# Reading a minibinder interface on a Bacillales nucleotidyltransferase-like protein

The binder covered a mostly helical surface on a nucleotidyltransferase-like domain-containing protein from Bacillales, where hydrophobic side chains lay among charged residues and a short loop. The design, an 84-residue minibinder, met it with two helices.

Target sequence: MELSNLTLLSGETFDENVLGAVALRQRGNATFQSALLHDFDMVVLMLHEEQETERIITHTIAGDRRTQSVHVGLSALERAVMAGDNNELLTSLMSGEVIWDPKGILAEMRKELIQFQGPLKERVLFMEFSRFLHMYVKSKRYLEASCTMDAYNCVLIALYHWARIEVSEAGYFPEPAVWGQVKNLNSPVHKLYEELTVSTETLEQRVELILLACEFAIMSKMSDCCTMLLHILSSRKEAWSIKELLQHSGLSQLQAELPLVLRKLVSRSLIREITSWAVEAGDGHAIRYTL

Starting binder: SSFKKIFFKLFLEAVILYLRLFDKSKSDDSDDDDFSDFIEEDFEEIRKIMRKIYDAFKKGDFEEAKEELEKAFKLLKKIKEKFD

Co-folded model of the target and the binder:
Amino acid sequence: MELSNLTLLSGETFDENVLGAVALRQRGNATFQSALLHDFDMVVLMLHEEQETERIITHTIAGDRRTQSVHVGLSALERAVMAGDNNELLTSLMSGEVIWDPKGILAEMRKELIQFQGPLKERVLFMEFSRFLHMYVKSKRYLEASCTMDAYNCVLIALYHWARIEVSEAGYFPEPAVWGQVKNLNSPVHKLYEELTVSTETLEQRVELILLACEFAIMSKMSDCCTMLLHILSSRKEAWSIKELLQHSGLSQLQAELPLVLRKLVSRSLIREITSWAVEAGDGHAIRYTL
Amino acid sequence: SSFKKIFFKLFLEAVILYLRLFDKSKSDDSDDDDFSDFIEEDFEEIRKIMRKIYDAFKKGDFEEAKEELEKAFKLLKKIKEKFD
């Protein structure tokens, strides 16, 4: 009878603000070490309806069992999933043991992550494309400034986001460890990444050629990857300022990226920029974006 | 659009082959100046062709883009045969 873990957790109280709880447990091999379970027998994700801080972590011990509990609000959880850099969080949501889910919120989130289609897929594609473009532009600027090592670092990050786009297009939620996923897809971006990591004397020329491949990919993927932004722009007849766009919940994480995406879409005539008189700008005009 | 996807894949294959051959040429030739100069000229020409391919494709001249891609593969095959 497996009463020990659930009984212990039920004794630690799920107050009315707890929307759900999911656990990852180490089973079987006591010598196994992973980032998820490093020094802990169990990691619990506690989802709260209201949260004062972005994330609260607690460590407890009961008998010989060490537990890490991560407390997160719903909005912060969504932002962390979209940031794509927390493997423990994603694994908990997709395959963890659900121990408390009275409103079915965790079950629905899991269903959406596994099915990975519709609005979620469109949002992930836009987020990853925006980051891809941003790192591409950054790498290009560093190369123009003869900062070749910084250009190299940025293009590695650009390829990472390109790989996440490839995984997303294939219908899978991209994991932080994306290169295993994309290798299974036999995608050219995996081969480009391998070739970039081989030691050679002419790093600048390799970075330049890979940046050309990145720009070709950006041109090829822009229309399909920007579907969410185009839907936002079309949701009203009035043109949008950058401030209004960044206040939209789907775009608020992209302060560094969204200006570059808007500029690129205008340059490709996929959206228009227009000017309007702005009271706070004095003699100047505000730039707004529309279809 | 299937043409554009196929063309992009072929372009990436050319870039990958270039990088592999370029790396191989640096590891195999330290003392043969004539061979090194000959190979370097071919690699420089391929880099110029790669930029032409992108520029032609960007402006919609797909016939020019195709012709330049064929030139790139011919030079890559020529270089590859020298290592075989």

All structures and binding outcomes here were computed, with no affinity measurements behind them. Each variant was built from and compared with the best design so far, called the reference.

## 1. p.Leu12Met

Swapping in p.Leu12Met left an about equally good binder in the prediction. Leu12, in the binder's first helix, lay against the target's Trp162 and Pro188. Methionine kept both and reached Ala213 and Phe216, but the extra reach brought no evident benefit, so the starting design remained the reference.

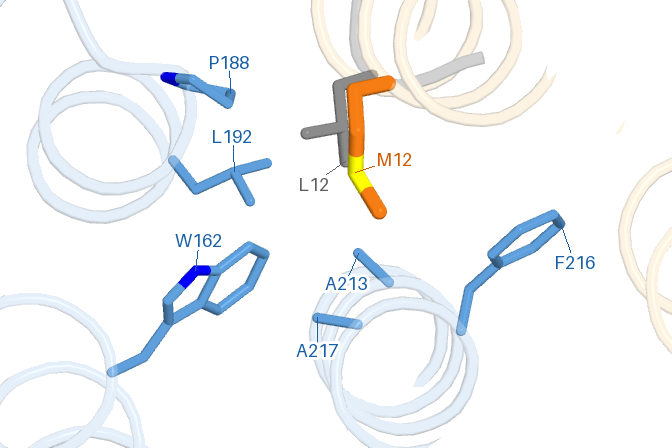
The p.Leu12Met edit near target Trp162, Pro188, Ala213 and Phe216, with the old side chain gray, the new one orange and target residues blue. Each close-up shows one of several predicted models, with close polar atoms joined by dashes; the text follows the consensus of the predictions, so the two can differ.

## 2. p.Phe57Lys

The binder was changed by p.Phe57Lys, and severe impairment of predicted binding followed. Phe57, in the second helix, had covered the target's Phe216 and Met219. The variant could not be placed reliably, plausibly because a flexible, charged chain is a poor replacement for a ring on that greasy surface.

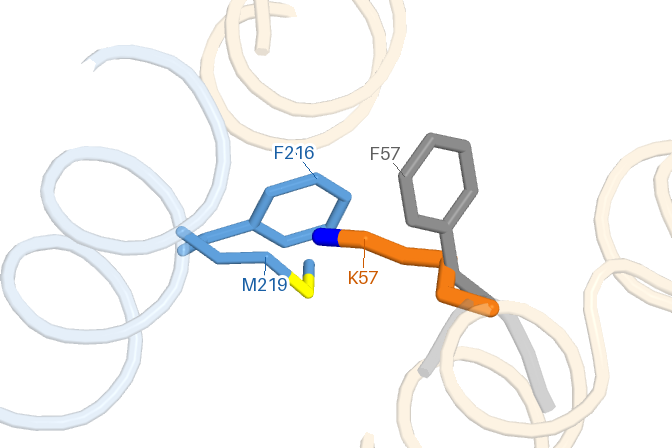
The p.Phe57Lys variant laid onto the earlier pose, beside target Phe216 and Met219.

## 3. p.Tyr18Lys

My read on p.Tyr18Lys was a large loss in predicted affinity. Tyr18, in the first helix, had rested on the target's Leu209, and no dependable binding mode emerged without it. I suspect lysine gave up the ring's broad cover while bringing charge toward that leucine.

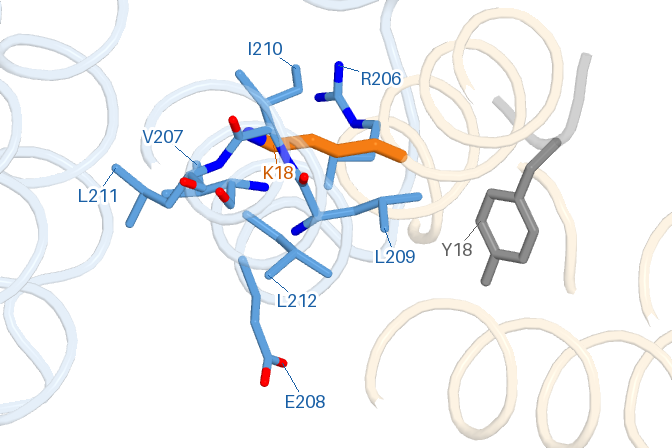
The p.Tyr18Lys variant laid onto the earlier pose, near target Arg206, Glu208 and Leu209.

## 4. p.Ile16Asp

Introducing p.Ile16Asp sharply lowered modelled binding and left the pose uncertain. The binder's Ile16 had touched the target's Lys191 and Leu192. A neighbouring lysine can make an acid look attractive, but much of lysine is hydrocarbon. Aspartate probably sacrificed nonpolar contact and may also have been repelled by the target's nearby Glu195.

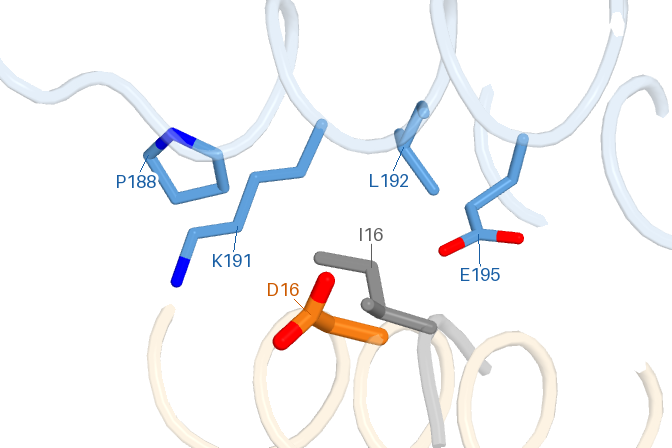
The p.Ile16Asp edit near target Lys191, Leu192 and Glu195.

## 5. p.Ile16Gln

What p.Ile16Gln did to predicted binding was weaken it, though less than aspartate had. Again, no trustworthy pose replaced the contacts with the target's Lys191 and Leu192. Since a neutral amide also hurt, I inferred that the position preferred a hydrophobic residue, with negative charge a possible extra penalty.

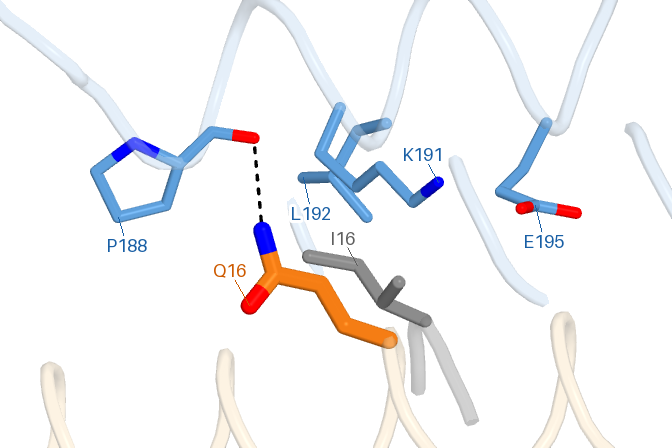
The p.Ile16Gln edit beside target Pro188, Lys191 and Leu192.

## 6. p.Phe8Ser

Swapping in p.Phe8Ser gave a weaker predicted binder whose placement was unresolved. Phe8, early in the first helix, had spanned the target's Trp162, Phe216 and Ala217. Small, polar serine presumably left that aromatic pocket unfilled.

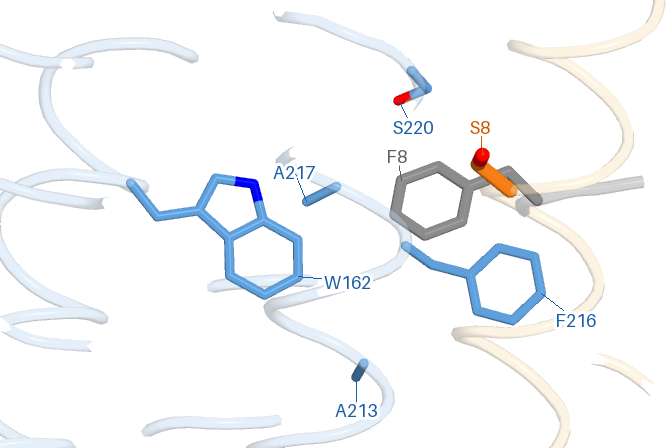
The p.Phe8Ser edit among target Trp162, Phe216 and Ala217.

## 7. p.Lys58Arg

The binder was changed by p.Lys58Arg, with no net effect on computed binding. Lys58, in the second helix, had leaned on the target's Met219, close to the similarly charged Arg268. Arginine only grazed Met219, suggesting that this contact mattered little. The reference stayed unchanged.

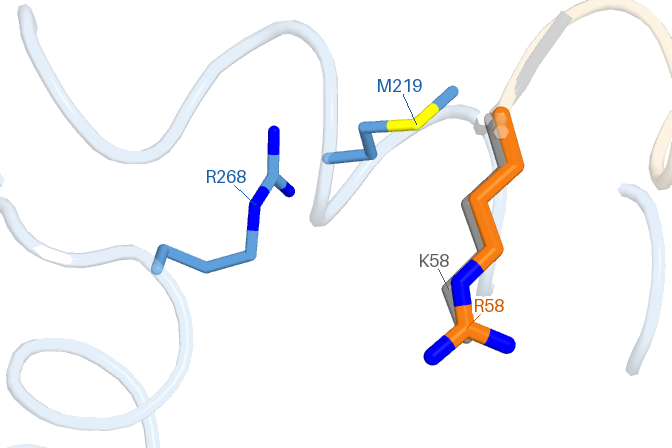
The p.Lys58Arg edit near target Met219 and Arg268.

## 8. p.Phe8Tyr

My read on p.Phe8Tyr was a probable loss in affinity, going by the prediction. Tyrosine adds just a hydroxyl to the ring that had sat among the target's Trp162, Phe216 and Ala217, yet the pose became unreliable. That hydroxyl may have been crowded or buried without a hydrogen-bond partner.

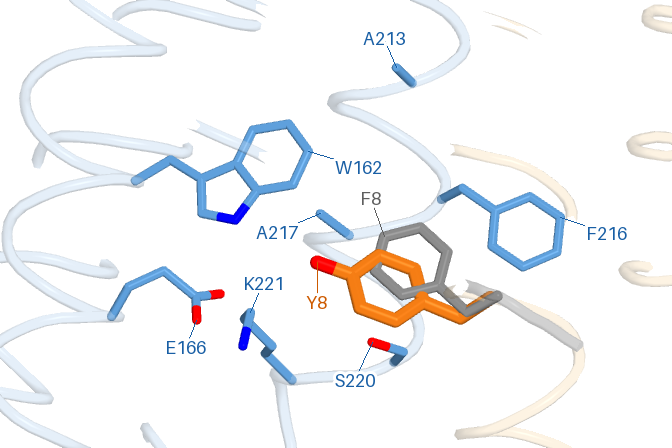
The p.Phe8Tyr edit near target Trp162, Glu166, Phe216 and Ala217.

## 9. p.Phe11Leu

Introducing p.Phe11Leu greatly lowered predicted binding, and no convincing complex formed. Phe11, one turn along from the binder's Phe8, had nestled against the target's Leu212 and Phe216. Leucine is still hydrophobic, so the ring's size and flat shape were the likely missing ingredients.

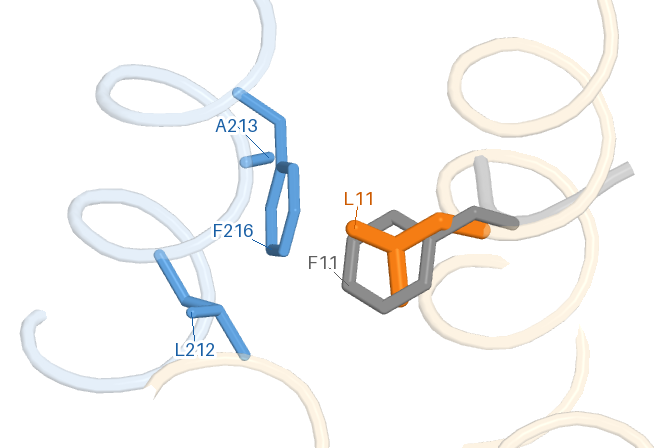
The p.Phe11Leu edit beside target Leu212, Ala213 and Phe216.

## 10. p.Phe57Leu

What p.Phe57Leu did to modelled binding was weaken it, leaving the binder's position in doubt. The loss was milder than with lysine, as if leucine supplied some of the nonpolar cover for the target's Phe216 and Met219 without matching the ring.

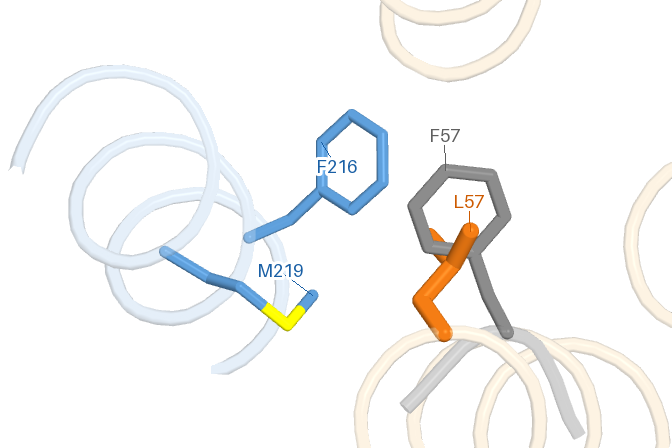
The p.Phe57Leu edit beside target Phe216 and Met219.

## 11. p.Phe8Met

Swapping in p.Phe8Met left a weaker binder by prediction, again without a settled pose. Methionine is hydrophobic and adaptable, but offers no flat face to the target's Trp162 and Phe216. Together with serine and tyrosine, it pointed to a pocket selective for both shape and nonpolar character.

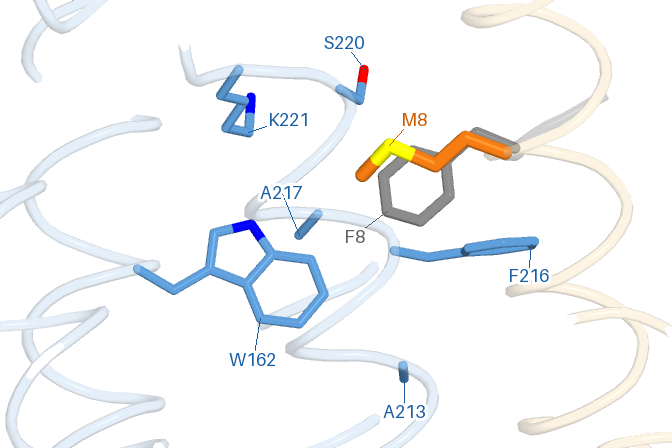
The p.Phe8Met edit among target Trp162, Phe216 and Ala217.

## 12. p.Leu19Phe

The binder was changed by p.Leu19Phe, and strong enhancement of predicted binding followed. Leu19, in the first helix, had met the target's Glu195, Arg206 and Ile210. Phenylalanine kept these and added Leu209 and the loop residues Ser199 and Glu201, apparently filling space that leucine left open.

The binder's Tyr18 also gained a hydrogen bond to the target's Glu201, and Leu12 reached Ala213. In exchange, the binder's Ile16 lost touch with Leu192, and its Arg20 lost a salt bridge to Glu195. This variant became the reference.

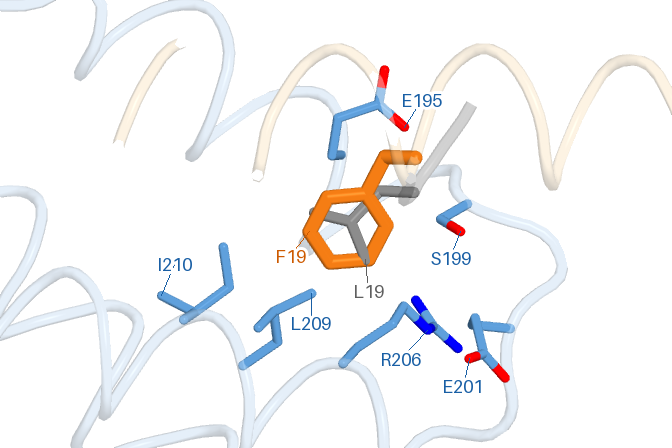
The p.Leu19Phe edit among target Glu195, Ser199, Glu201, Arg206, Leu209 and Ile210.

## 13. p.Leu12Asn

My read on p.Leu12Asn was probably no real difference in predicted affinity. Asparagine kept the target's Pro188 but dropped Trp162 and Ala213, and the binder's Phe8 slipped off Trp162 and Ala217. Perhaps neighbours compensated, since the binder's Phe11 picked up Ala213 while Val15 and Ile16 met Leu192. As with methionine, position 12 looked tolerant, and the reference kept leucine.

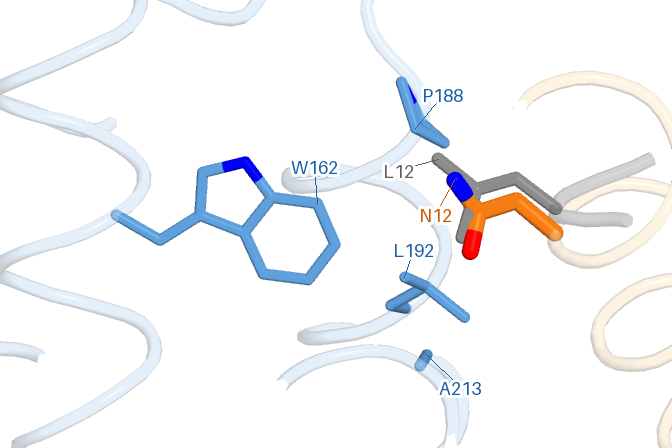
The p.Leu12Asn edit near target Trp162, Pro188, Leu192 and Ala213.

## 14. p.Phe57Lys with Phe19 present

Introducing p.Phe57Lys into this reference drastically lowered expected binding and yielded no reliable pose. The binder's Phe19 evidently could not make up for losing the ring over the target's Phe216 and Met219.

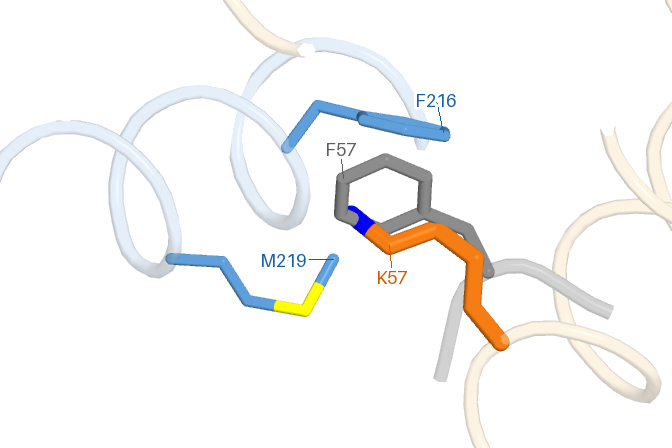
The p.Phe57Lys variant laid onto the earlier design's pose, next to target Phe216 and Met219.

## 15. p.Tyr54Val

What p.Tyr54Val did to predicted binding was strengthen it. Tyr54, in the second helix, had contacted the target's Leu212, Glu215, Phe216 and Met219, with a hydrogen bond to Glu215. Valine gave up that bond and Met219 but kept the rest.

The binder's Lys58 now formed a salt bridge with Glu215, though it also neared the target's positive Lys140. The binder's Arg47 gained contact with Leu209 as Met50 lost it. Removing bulk may have let the helix settle better and freed Glu215 for a charged partner. This variant became the reference.

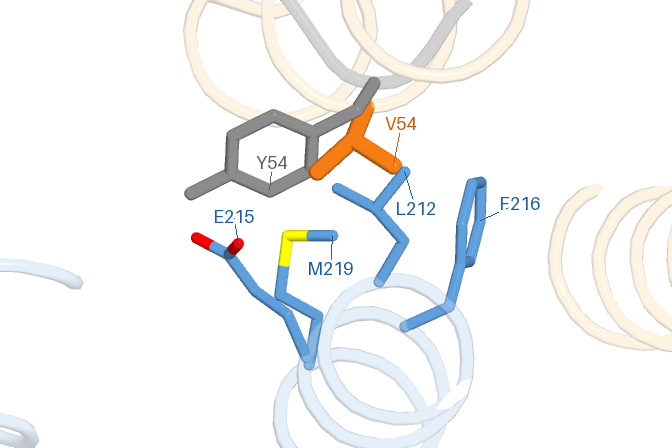
The p.Tyr54Val edit beside target Leu212, Glu215, Phe216 and Met219.

## 16. p.Lys58Arg with Phe19 and Val54 present

Swapping in p.Lys58Arg left predicted binding about as good as before. Arginine preserved the salt bridge to the target's Glu215 and the contact with Met219. It lost a backbone hydrogen bond with Arg268 but avoided the like charge of Lys140, and these effects may have cancelled. The reference kept lysine.

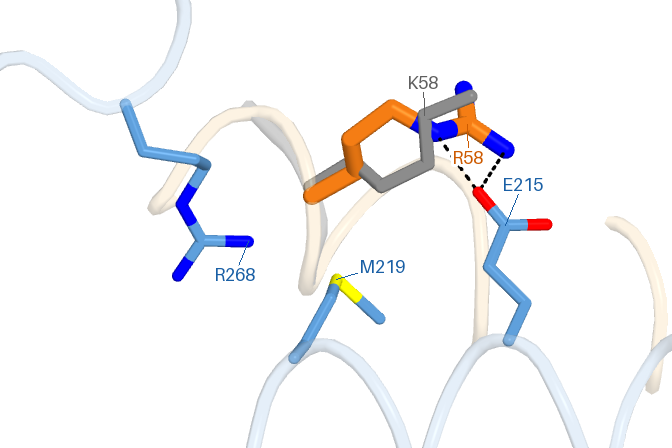
The p.Lys58Arg edit near target Glu215, Met219 and Arg268.

## 17. p.Phe57Lys with Phe19 and Val54 present

The binder was changed by p.Phe57Lys, and computed binding was heavily impaired. This time a pose emerged, with lysine leaving the target's Phe216 and Met219 to form a salt bridge with Glu215. The binder's Arg20 regained its bridge to Glu195, while its Arg47 lost a hydrogen bond to Gln205. The new ion pairs apparently could not repay the lost hydrophobic cover.

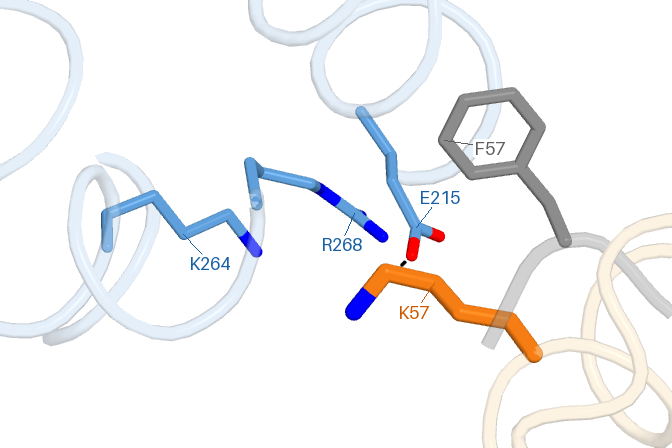
The p.Phe57Lys edit with the old binder laid onto the new pose, near target Glu215, Lys264 and Arg268.

## What this target wants from a binder

The best design was variant 15, carrying p.Leu19Phe+p.Tyr54Val. It was predicted to bind far better than the start, with a confidently modelled interface.

Final binder: SSFKKIFFKLFLEAVILYFRLFDKSKSDDSDDDDFSDFIEEDFEEIRKIMRKIVDAFKKGDFEEAKEELEKAFKLLKKIKEKFD

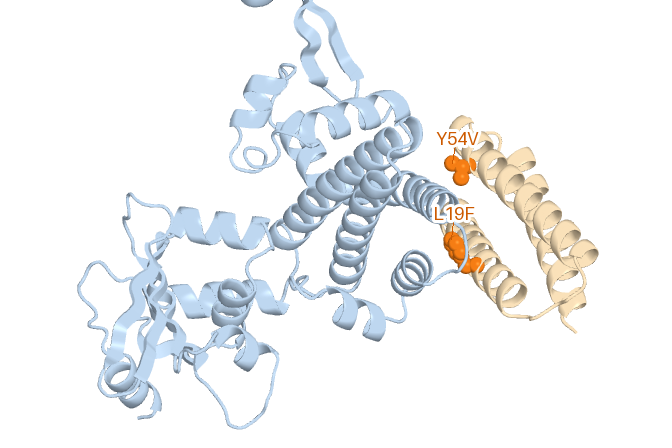
The final complex, with the target pale blue, the binder pale orange and side chains that differ from the start as orange spheres.

The predictions favored phenylalanines at binder positions 8, 11 and 57, gathered around the target's Phe216, and another at 19 between the target's helices and its Ser199 to Glu201 loop. They also favored keeping Tyr18 over Leu209 and hydrophobic Ile16 beside Lys191, with compact valine rather than tyrosine at 54. Position 12 was forgiving, and either lysine or arginine at 58 could pair with the target's Glu215.

The edits to avoid, by these predictions, were polar or charged residues at 16, lysine at 18, and any tested replacement of the rings at 8, 11 and 57. Even conservative swaps there lowered predicted binding, and a new salt bridge did not stand in for a well-placed ring.